# Fitting an antibody to a Gallaecimonas transcriptional regulator

The target is a transcriptional regulator from Gallaecimonas, or possibly one domain of it. Its binding site combines a helical surface with a neighboring strand and mixes acidic side chains with nonpolar patches. The binder is an antibody Fv of 240 residues.

Target sequence: MNQSLQFLDAAVFDEASGSIRLDATFNGWRIPCYFHASWFDESQLLAAQADDLINREQLRMEDVIEEALAAEALDVQGELHFD

Starting antibody: VH: QVQLQESGPGLVKPSETLSLTCTVSGGSISSGGYYWGWIRQPPGKGLEWIGSIDYRGRTNYNPSLKSRVTISVDTSKNQFSLKMNSMTAADTAVYYCARILHVRVRDVGDRYLSVSKYWGQGTLVTVSS VL: QSALTQPPSVSGAPGQRVAISCTGSSANIGAGNYVHWYQQLPRTAPKLLIYGNSNRPSGVPDRFSGSQSGTSASLVITGLQPEDEADYFCQSYDNSLNLQVFGTGTKVTVL

In silico complex, binder last:
Amino acid sequence: MNQSLQFLDAAVFDEASGSIRLDATFNGWRIPCYFHASWFDESQLLAAQADDLINREQLRMEDVIEEALAAEALDVQGELHFD
Amino acid sequence: QVQLQESGPGLVKPSETLSLTCTVSGGSISSGGYYWGWIRQPPGKGLEWIGSIDYRGRTNYNPSLKSRVTISVDTSKNQFSLKMNSMTAADTAVYYCARILHVRVRDVGDRYLSVSKYWGQGTLVTVSS
Amino acid sequence: QSALTQPPSVSGAPGQRVAISCTGSSANIGAGNYVHWYQQLPRTAPKLLIYGNSNRPSGVPDRFSGSQSGTSASLVITGLQPEDEADYFCQSYDNSLNLQVFGTGTKVTVL
């Protein structure tokens, strides 16, 4: 990896969006990344599910974040969203 | 890097079932959050999306082909497969497998970036009696 | 069957500029979904040439450029070279079908 991509914080349930949030740090910039219920094949995410989903899915989440950054898929708020 | 390779018979009789397998190397189906797709191309013609599958077995099919198509995944072998029933001469084509990145870009409404970066080299399937 | 519309063929002499149009609908390009372009040399798999409307992957010459406006997209090749003789396909995502949709393909001939 020639550019500095790091995941310095643990993924968490984000109550405001009802999604699992995993922040990337890319070349010194914080990139909020949101994984919505349908990405996990759920109709809705609950806080009680979050640790289990994160434990099972975090490597997959990190992998697609890296590829989406390479594809320059940030939205107008500087965020990534996965469904 | 990720590499994909199609395998299966090159000749299928009319009305029979095509069965193809895509073997993934340089990456893991179970460790990535990608979709894995099948696309075909009749000789001298354009590309047609057949369908896709993720590591959990969740599928998405082209509605025009859905009644004849089954896509499956075997994460222990790092493979995914295509079965297509009731083959006819119109199904003669080169069949490709591919890895799909799918991202939602939030703007004034949702927009999607959905791209196939890695492709297999393709396998010709001829439907002939 | 939904497809993006491309001209069947375009041609140019070496060094010239050619442009390939890709016309979609409000369900795909017109919804703001990104357009990608693939180059397909004879008897080979498609190769990603342009992604995200206008970005070039590493190794793709800067004489290839892409753009998008409204329901349409365009691939431009400047300084046309003999090795550019190939089929070119655009591709986007269709919100109605929830699938990738491909263009009809354009054969580029170098005279």

All structures and binding effects described here are predicted by computation, and none is measured. Antibody residues carry the label VH or VL and are numbered sequentially along each chain, while unlabeled residues belong to the target.

At the start, CDR-H1 and CDR-H2 face the helical stretches around W39 and R60. CDR-H3 reaches from E67 to the strand containing H81, and VL touches A70 and A71. Each trial is compared with the parent sequence, the best design so far, and its mutations are carried forward only if they improve on it.

## CDR-H3 along the strand and helix

Trial 1 makes VH V108G, at a valine with no steady target contact. The result is a predicted gain, and the variant becomes the parent sequence. The glycine makes no steady contact either, but the pose shifts: VH L101 reaches A68, VH V105 meets L80, and VH R106 forms a backbone hydrogen bond with E79. Hydrogen bonds from VH Y34 to D63 and from VH Y55 to E57 are lost. Glycine's flexibility may let the loop settle along the strand.

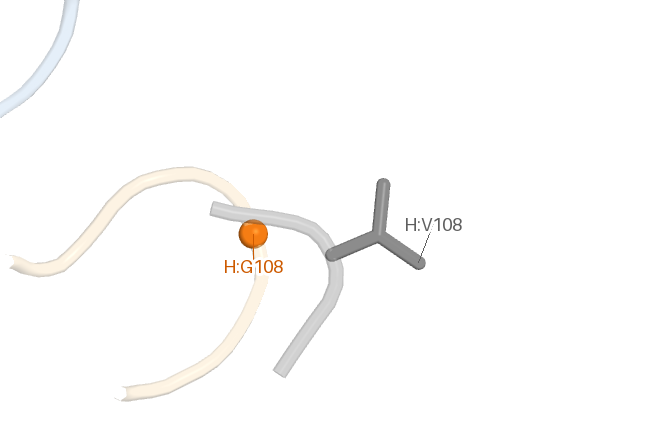
VH V108G, with the old binder laid onto the new pose and no target residue near enough to draw; close-ups show old side chains in gray, new ones in orange and target residues in blue. Throughout, dashed lines are the polar contacts of just the one model drawn; only those that persist from model to model count as bonds in the text.

Trial 2 combines VH Y34F and VH R104K. The tyrosine rests against V64 and E67, while the arginine lies on H81, pairs with its backbone and forms a salt bridge with D83. The predicted effect is strongly negative, and no reliable pose emerges. Even these conservative mutations remove useful bonding groups, a hydroxyl and a guanidinium, but their effects cannot be separated.

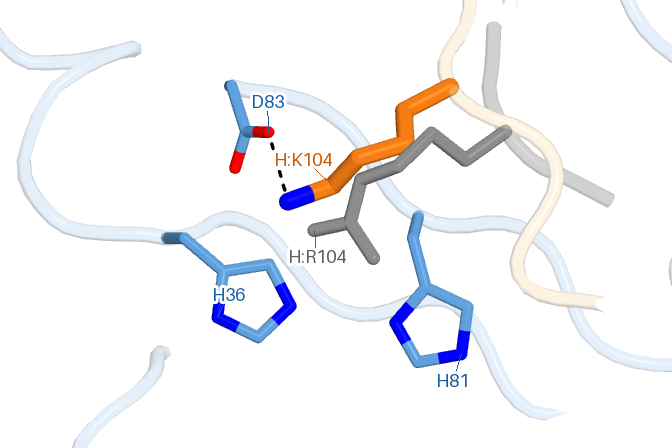
VH R104K with target residues H36, H81 and D83.

In trial 3, VH V105I enlarges a side chain touching E72 and L80. The mutation is predicted to be harmless but no improvement, and is not kept. Isoleucine retains L80 and trades E72 for L74, suggesting room for an extra carbon but little reward for it.

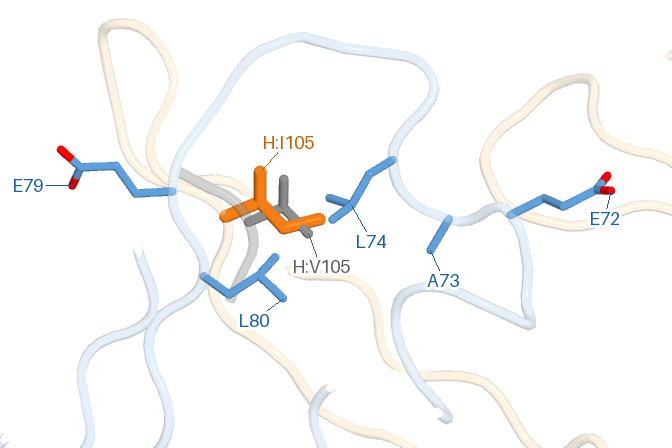
VH V105I among target residues E72, A73, L74, E79 and L80.

Trial 4 introduces VH V103N where valine sits against L80 and F82. A large predicted loss follows. The antibody can no longer be placed with confidence, plausibly because a polar amide would give up water without finding hydrogen-bond partners in this nonpolar patch.

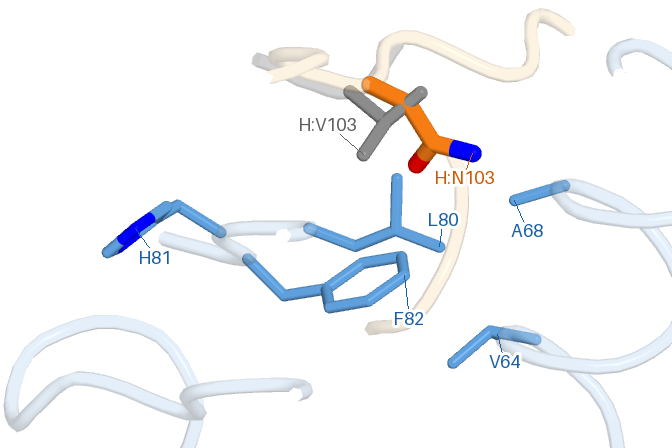
VH V103N with target residues V64, A68, L80, H81 and F82.

Trial 5 pairs VH R104Y, at the arginine engaging H81 and D83, with VH K117S, at a lysine that only grazes E67. The variant is expected to be a much weaker binder, and its pose is uncertain. Removing two positive charges near acidic residues is a likely cause, although neither mutation is tested alone.

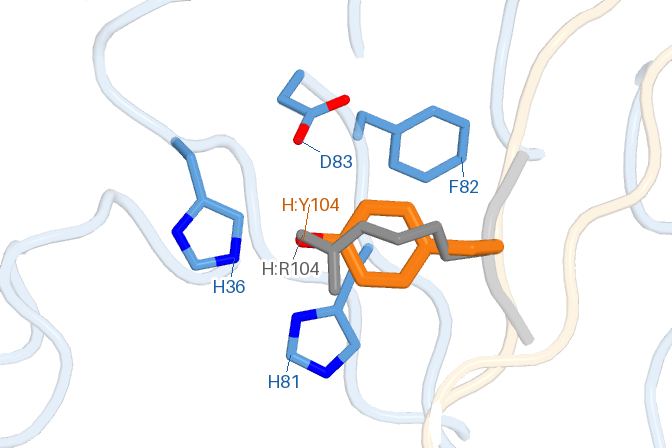
VH R104Y with target residues H36, H81, F82 and D83.

Trial 6 makes VH R106L and VH L113K. The arginine bonds to E79 backbone to backbone and leans on H81, and the leucine covers A71. Together the mutations are computed to be highly unfavorable, leaving no trustworthy pose. Lysine may suit the nonpolar A71 poorly, but either mutation could be responsible.

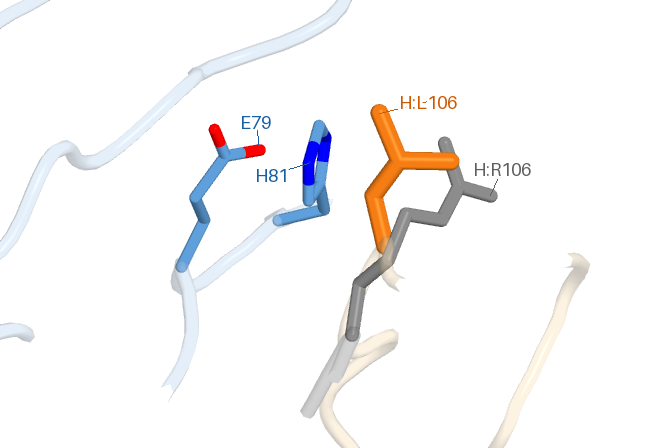
VH R106L beside target residues E79 and H81.

## CDR-H2 behind the contact surface

Trial 7 tests VH D54S, at an aspartate that makes no lasting contact with the target. The mutation is predicted to be helpful and joins the parent sequence. Serine also stays clear, yet hydrogen bonds appear from VH Y34 to D63, from VH Y35 to the D83 backbone and from VH R58 to the S38 backbone. Removing a negative charge may ease the approach to an acidic surface.

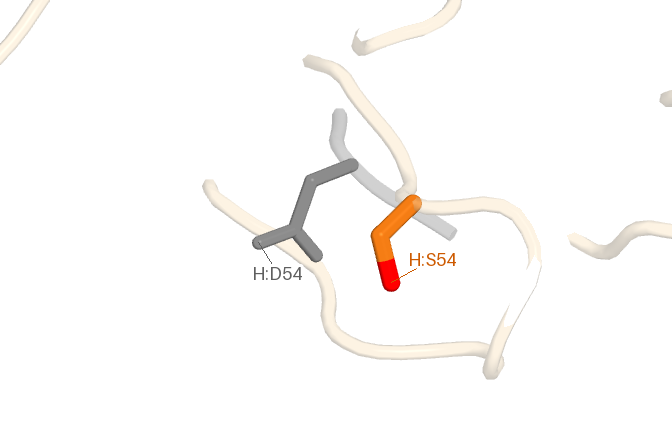
VH D54S, with no target residue close enough to be shown.

## The strand edge and the VL contacts

In trial 8, VH R106D reverses the charge of the residue that touches H81 and pairs with the E79 backbone. The predicted effect is negative. The backbone bond survives, but the new carboxylate lies close to that of E79, so repulsion is the likely cost.

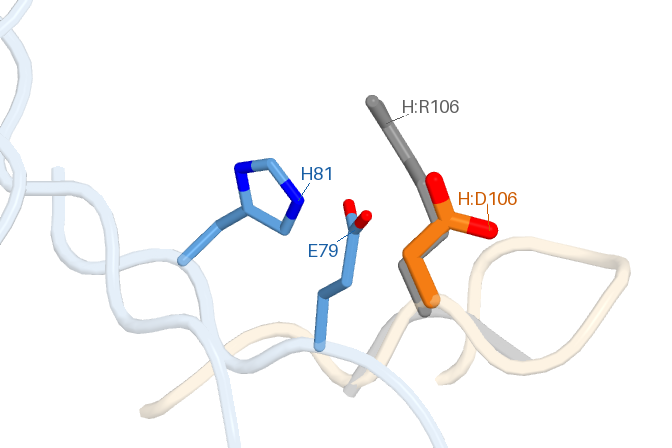
VH R106D beside target residues E79 and H81.

Trial 9 turns to CDR-L1 with VL Y34G, where the tyrosine lies against A73. This variant is expected to be a weaker binder. Glycine has no steady contact, which suggests that the ring supplies useful packing at the rim of the site.

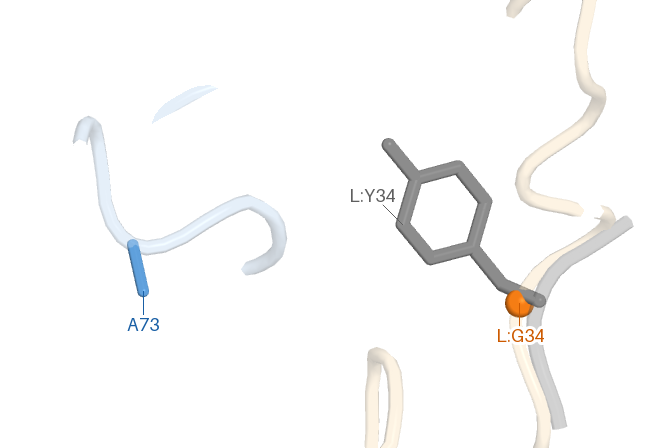
VL Y34G near target residue A73.

Trial 10 combines VH R106S with the framework mutation VL Y51L. The arginine contacts E79 and H81, while the tyrosine covers A70 and A71 and hydrogen-bonds to the A70 backbone. The pair is computed to be favorable, and both mutations are carried forward. Serine keeps the E79 backbone bond without touching H81, and leucine retains only A71. Both residues thus touch less than before, so their contacts alone do not explain the gain.

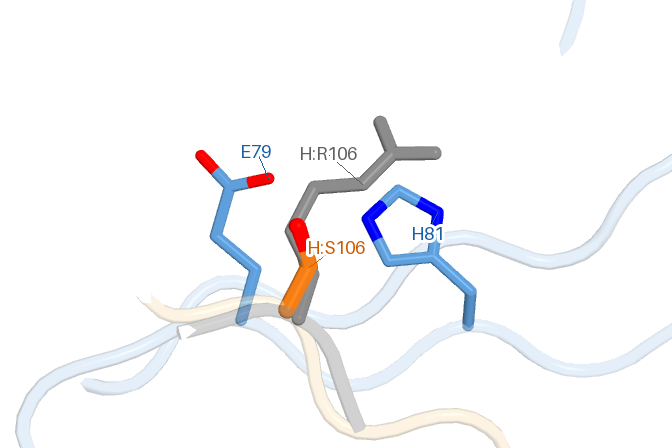
VH R106S beside target residues E79 and H81.

Trial 11 applies the reversion VL L51Y to the leucine resting on A71. It brings a predicted loss, so leucine stays. Tyrosine recovers its packing and hydrogen bond at A70, but VL N55 loses its own bond to that backbone. The two antibody residues may compete for one partner, with the smaller leucine leaving room for the asparagine.

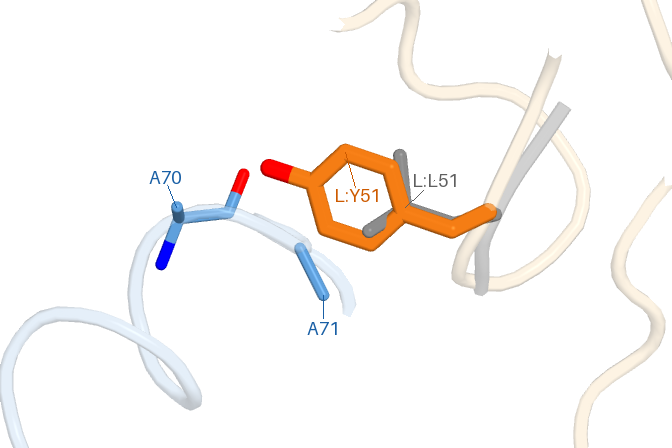
VL L51Y against target residues A70 and A71.

Trial 12 makes the other reversion, VH S106R, at the serine paired with the E79 backbone. It is predicted to be very harmful. Arginine regains H81 but loses the backbone bond, and despite some new contacts elsewhere, VH L101 leaves A68 and VH V103 leaves L80. Arginine makes that bond in earlier parent sequences, so its bulk probably disturbs the loop in a way that depends on context. The two reversions indicate that each mutation from trial 10 contributes when the other is present.

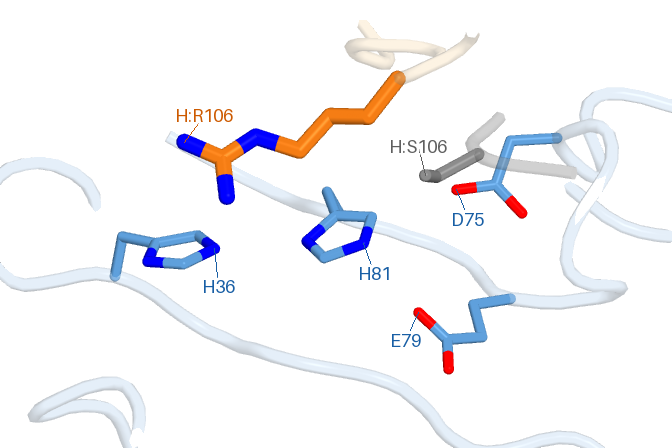
VH S106R with target residues H36, D75, E79 and H81.

## The helical face

Trial 13 makes VH L101F and VH V103P. The leucine contacts E67 and A68, and the valine nestles among A68, L80 and F82. The combination is computed to be unfavorable. Phenylalanine adds V64 and F82, whereas proline gives up L80. VH Y34 also switches its hydrogen bond from D63 to E67, and VH Y55 loses its bond to E57. Either the larger ring or proline's constrained backbone could be shifting the fit.

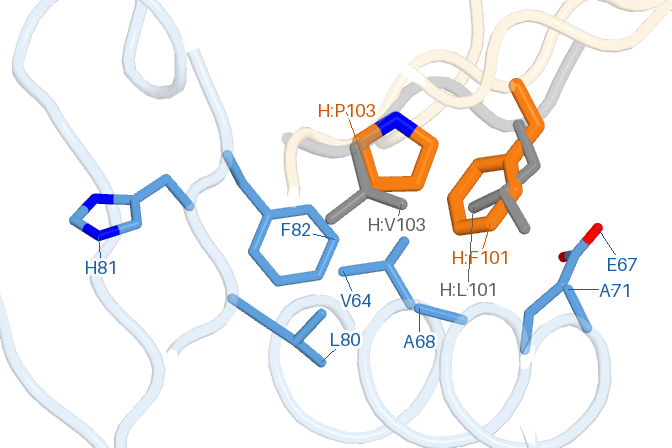
VH L101F and VH V103P with target residues including V64, E67, A68, L80 and F82.

In trial 14, VH G33D adds a side chain where CDR-H1 lightly brushes W39, R60 and V64. The predicted loss is large. Aspartate packs against W39 and hydrogen-bonds to it, but VH Y34 again moves its bond from D63 to E67, and the bond from VH Y55 to E57 disappears. The new contact seems to come at its neighbors' expense, and it brings negative charge toward an acidic helix.

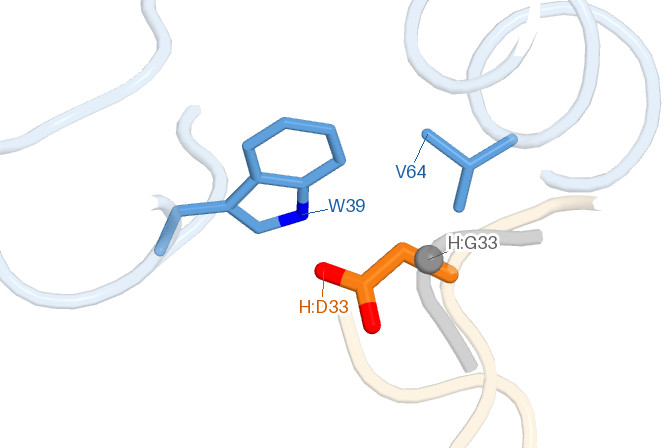
VH G33D near target residues W39 and V64.

Trial 15 tries VH L113W at the leucine over A71. Predicted binding is about unchanged, and the parent sequence stands. Tryptophan extends to A73 and L74, while VL Y34 loses E72 and VL N55 loses its bond to A70. The wider footprint probably just offsets the lost VL contacts.

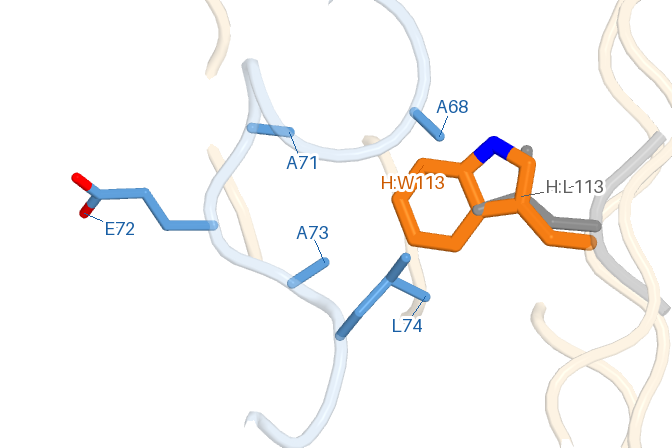
VH L113W with target residues A68, A71, E72, A73 and L74.

Trial 16 makes VH K117R, at a lysine that now forms a salt bridge with E67. The computed effect is roughly neutral, so lysine is retained. Arginine preserves the bridge, and VL N55 moves its hydrogen bond from the A70 backbone to that of A71. Either positive side chain appears adequate.

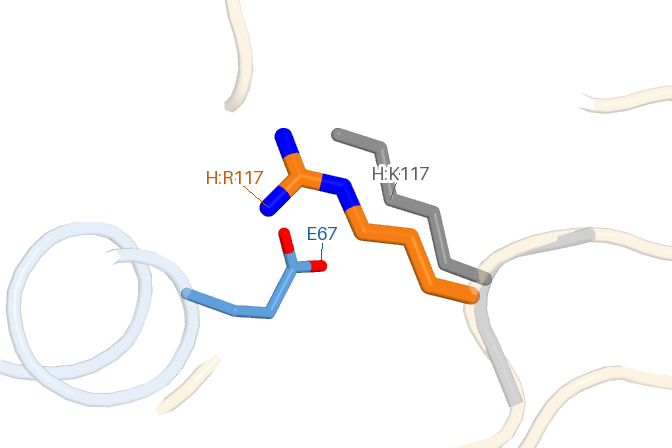
VH K117R beside target residue E67.

Trial 17 introduces VH G33A at the glycine skimming W39, R60 and V64. The mutation is predicted to be harmful. Alanine presses on W39 and R60, and VH Y55 gains a bond to R60, but across the interface VL Y34 loses E72 and VL N55 shifts toward A71 and E72. Even a methyl group may alter how the antibody sits, and aspartate's greater size and charge would fit its heavier penalty.

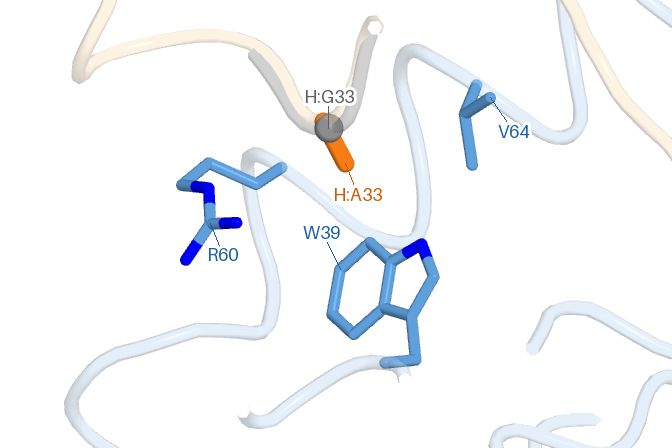
VH G33A among target residues W39, R60 and V64.

In trial 18, VH L101H replaces the leucine lying on E67 and A68. The outcome is a predicted loss. Histidine keeps only E67, VH L113 comes away from A71, and VL Y34 trades E72 for L74. A flat, polar ring probably matches the surface at A68 less well than leucine does.

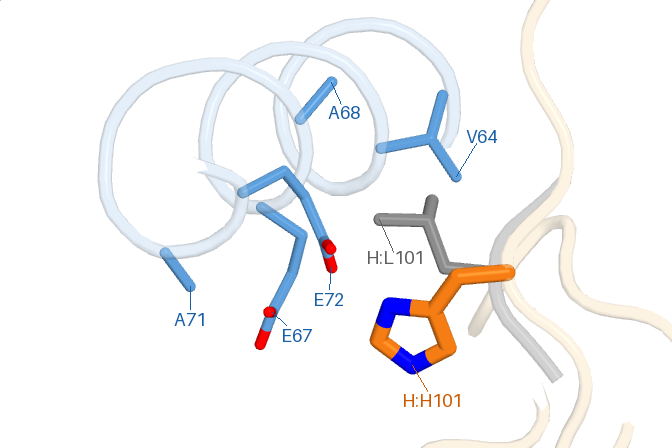
VH L101H with target residues V64, E67, A68, A71 and E72.

## The whole interface

The best design is the parent sequence established in trial 10, carrying VH D54S, VH R106S, VH V108G and VL Y51L. It is expected to be a much stronger binder than the starting antibody, and its interface is modeled with confidence.

Final antibody: VH: QVQLQESGPGLVKPSETLSLTCTVSGGSISSGGYYWGWIRQPPGKGLEWIGSISYRGRTNYNPSLKSRVTISVDTSKNQFSLKMNSMTAADTAVYYCARILHVRVSDGGDRYLSVSKYWGQGTLVTVSS VL: QSALTQPPSVSGAPGQRVAISCTGSSANIGAGNYVHWYQQLPRTAPKLLILGNSNRPSGVPDRFSGSQSGTSASLVITGLQPEDEADYFCQSYDNSLNLQVFGTGTKVTVL

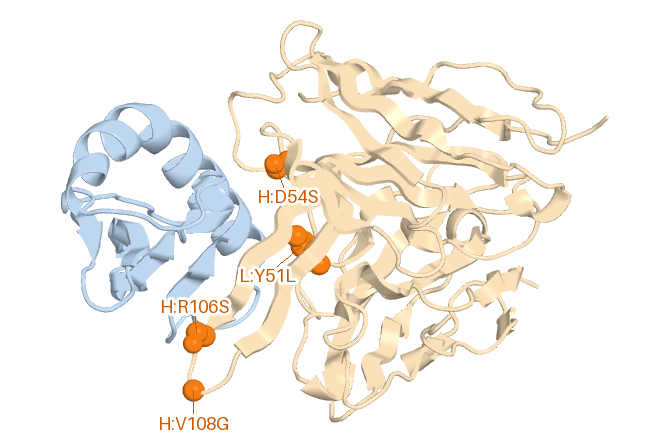
The final complex, with the target in pale blue, the antibody in pale orange and side chains that differ from the start as orange spheres.

The predictions favor a CDR-H3 that pairs with the target strand, using the backbones of VH R104 and VH S106 to hold H81 and E79. Aliphatic side chains cover the nonpolar surface: VH L101 on A68, VH V103 on A68, L80 and F82, VH V105 on L80, and both VH L113 and VL L51 on A71. Around them, positive charges meet acids, with VH R99 and VH K117 at E67, VH R104 at D83 and VH R56 at E57. Tyrosines add hydrogen bonds, from VH Y34 to D63, VH Y55 to E57 and VL Y34 to E72.

The predictions also favor small, uncharged residues at several positions: glycine at VH 33 and VH 108, and serine at VH 54 and VH 106. They disfavor aspartate at VH 33, VH 54 and VH 106, polar replacements at VH 101 and VH 103, and removal of the VL Y34 ring. Extra bulk brings no predicted benefit at VH 105 or VH 113, and is best avoided at VH 33 and VL 51, where new contacts come with the loss of others.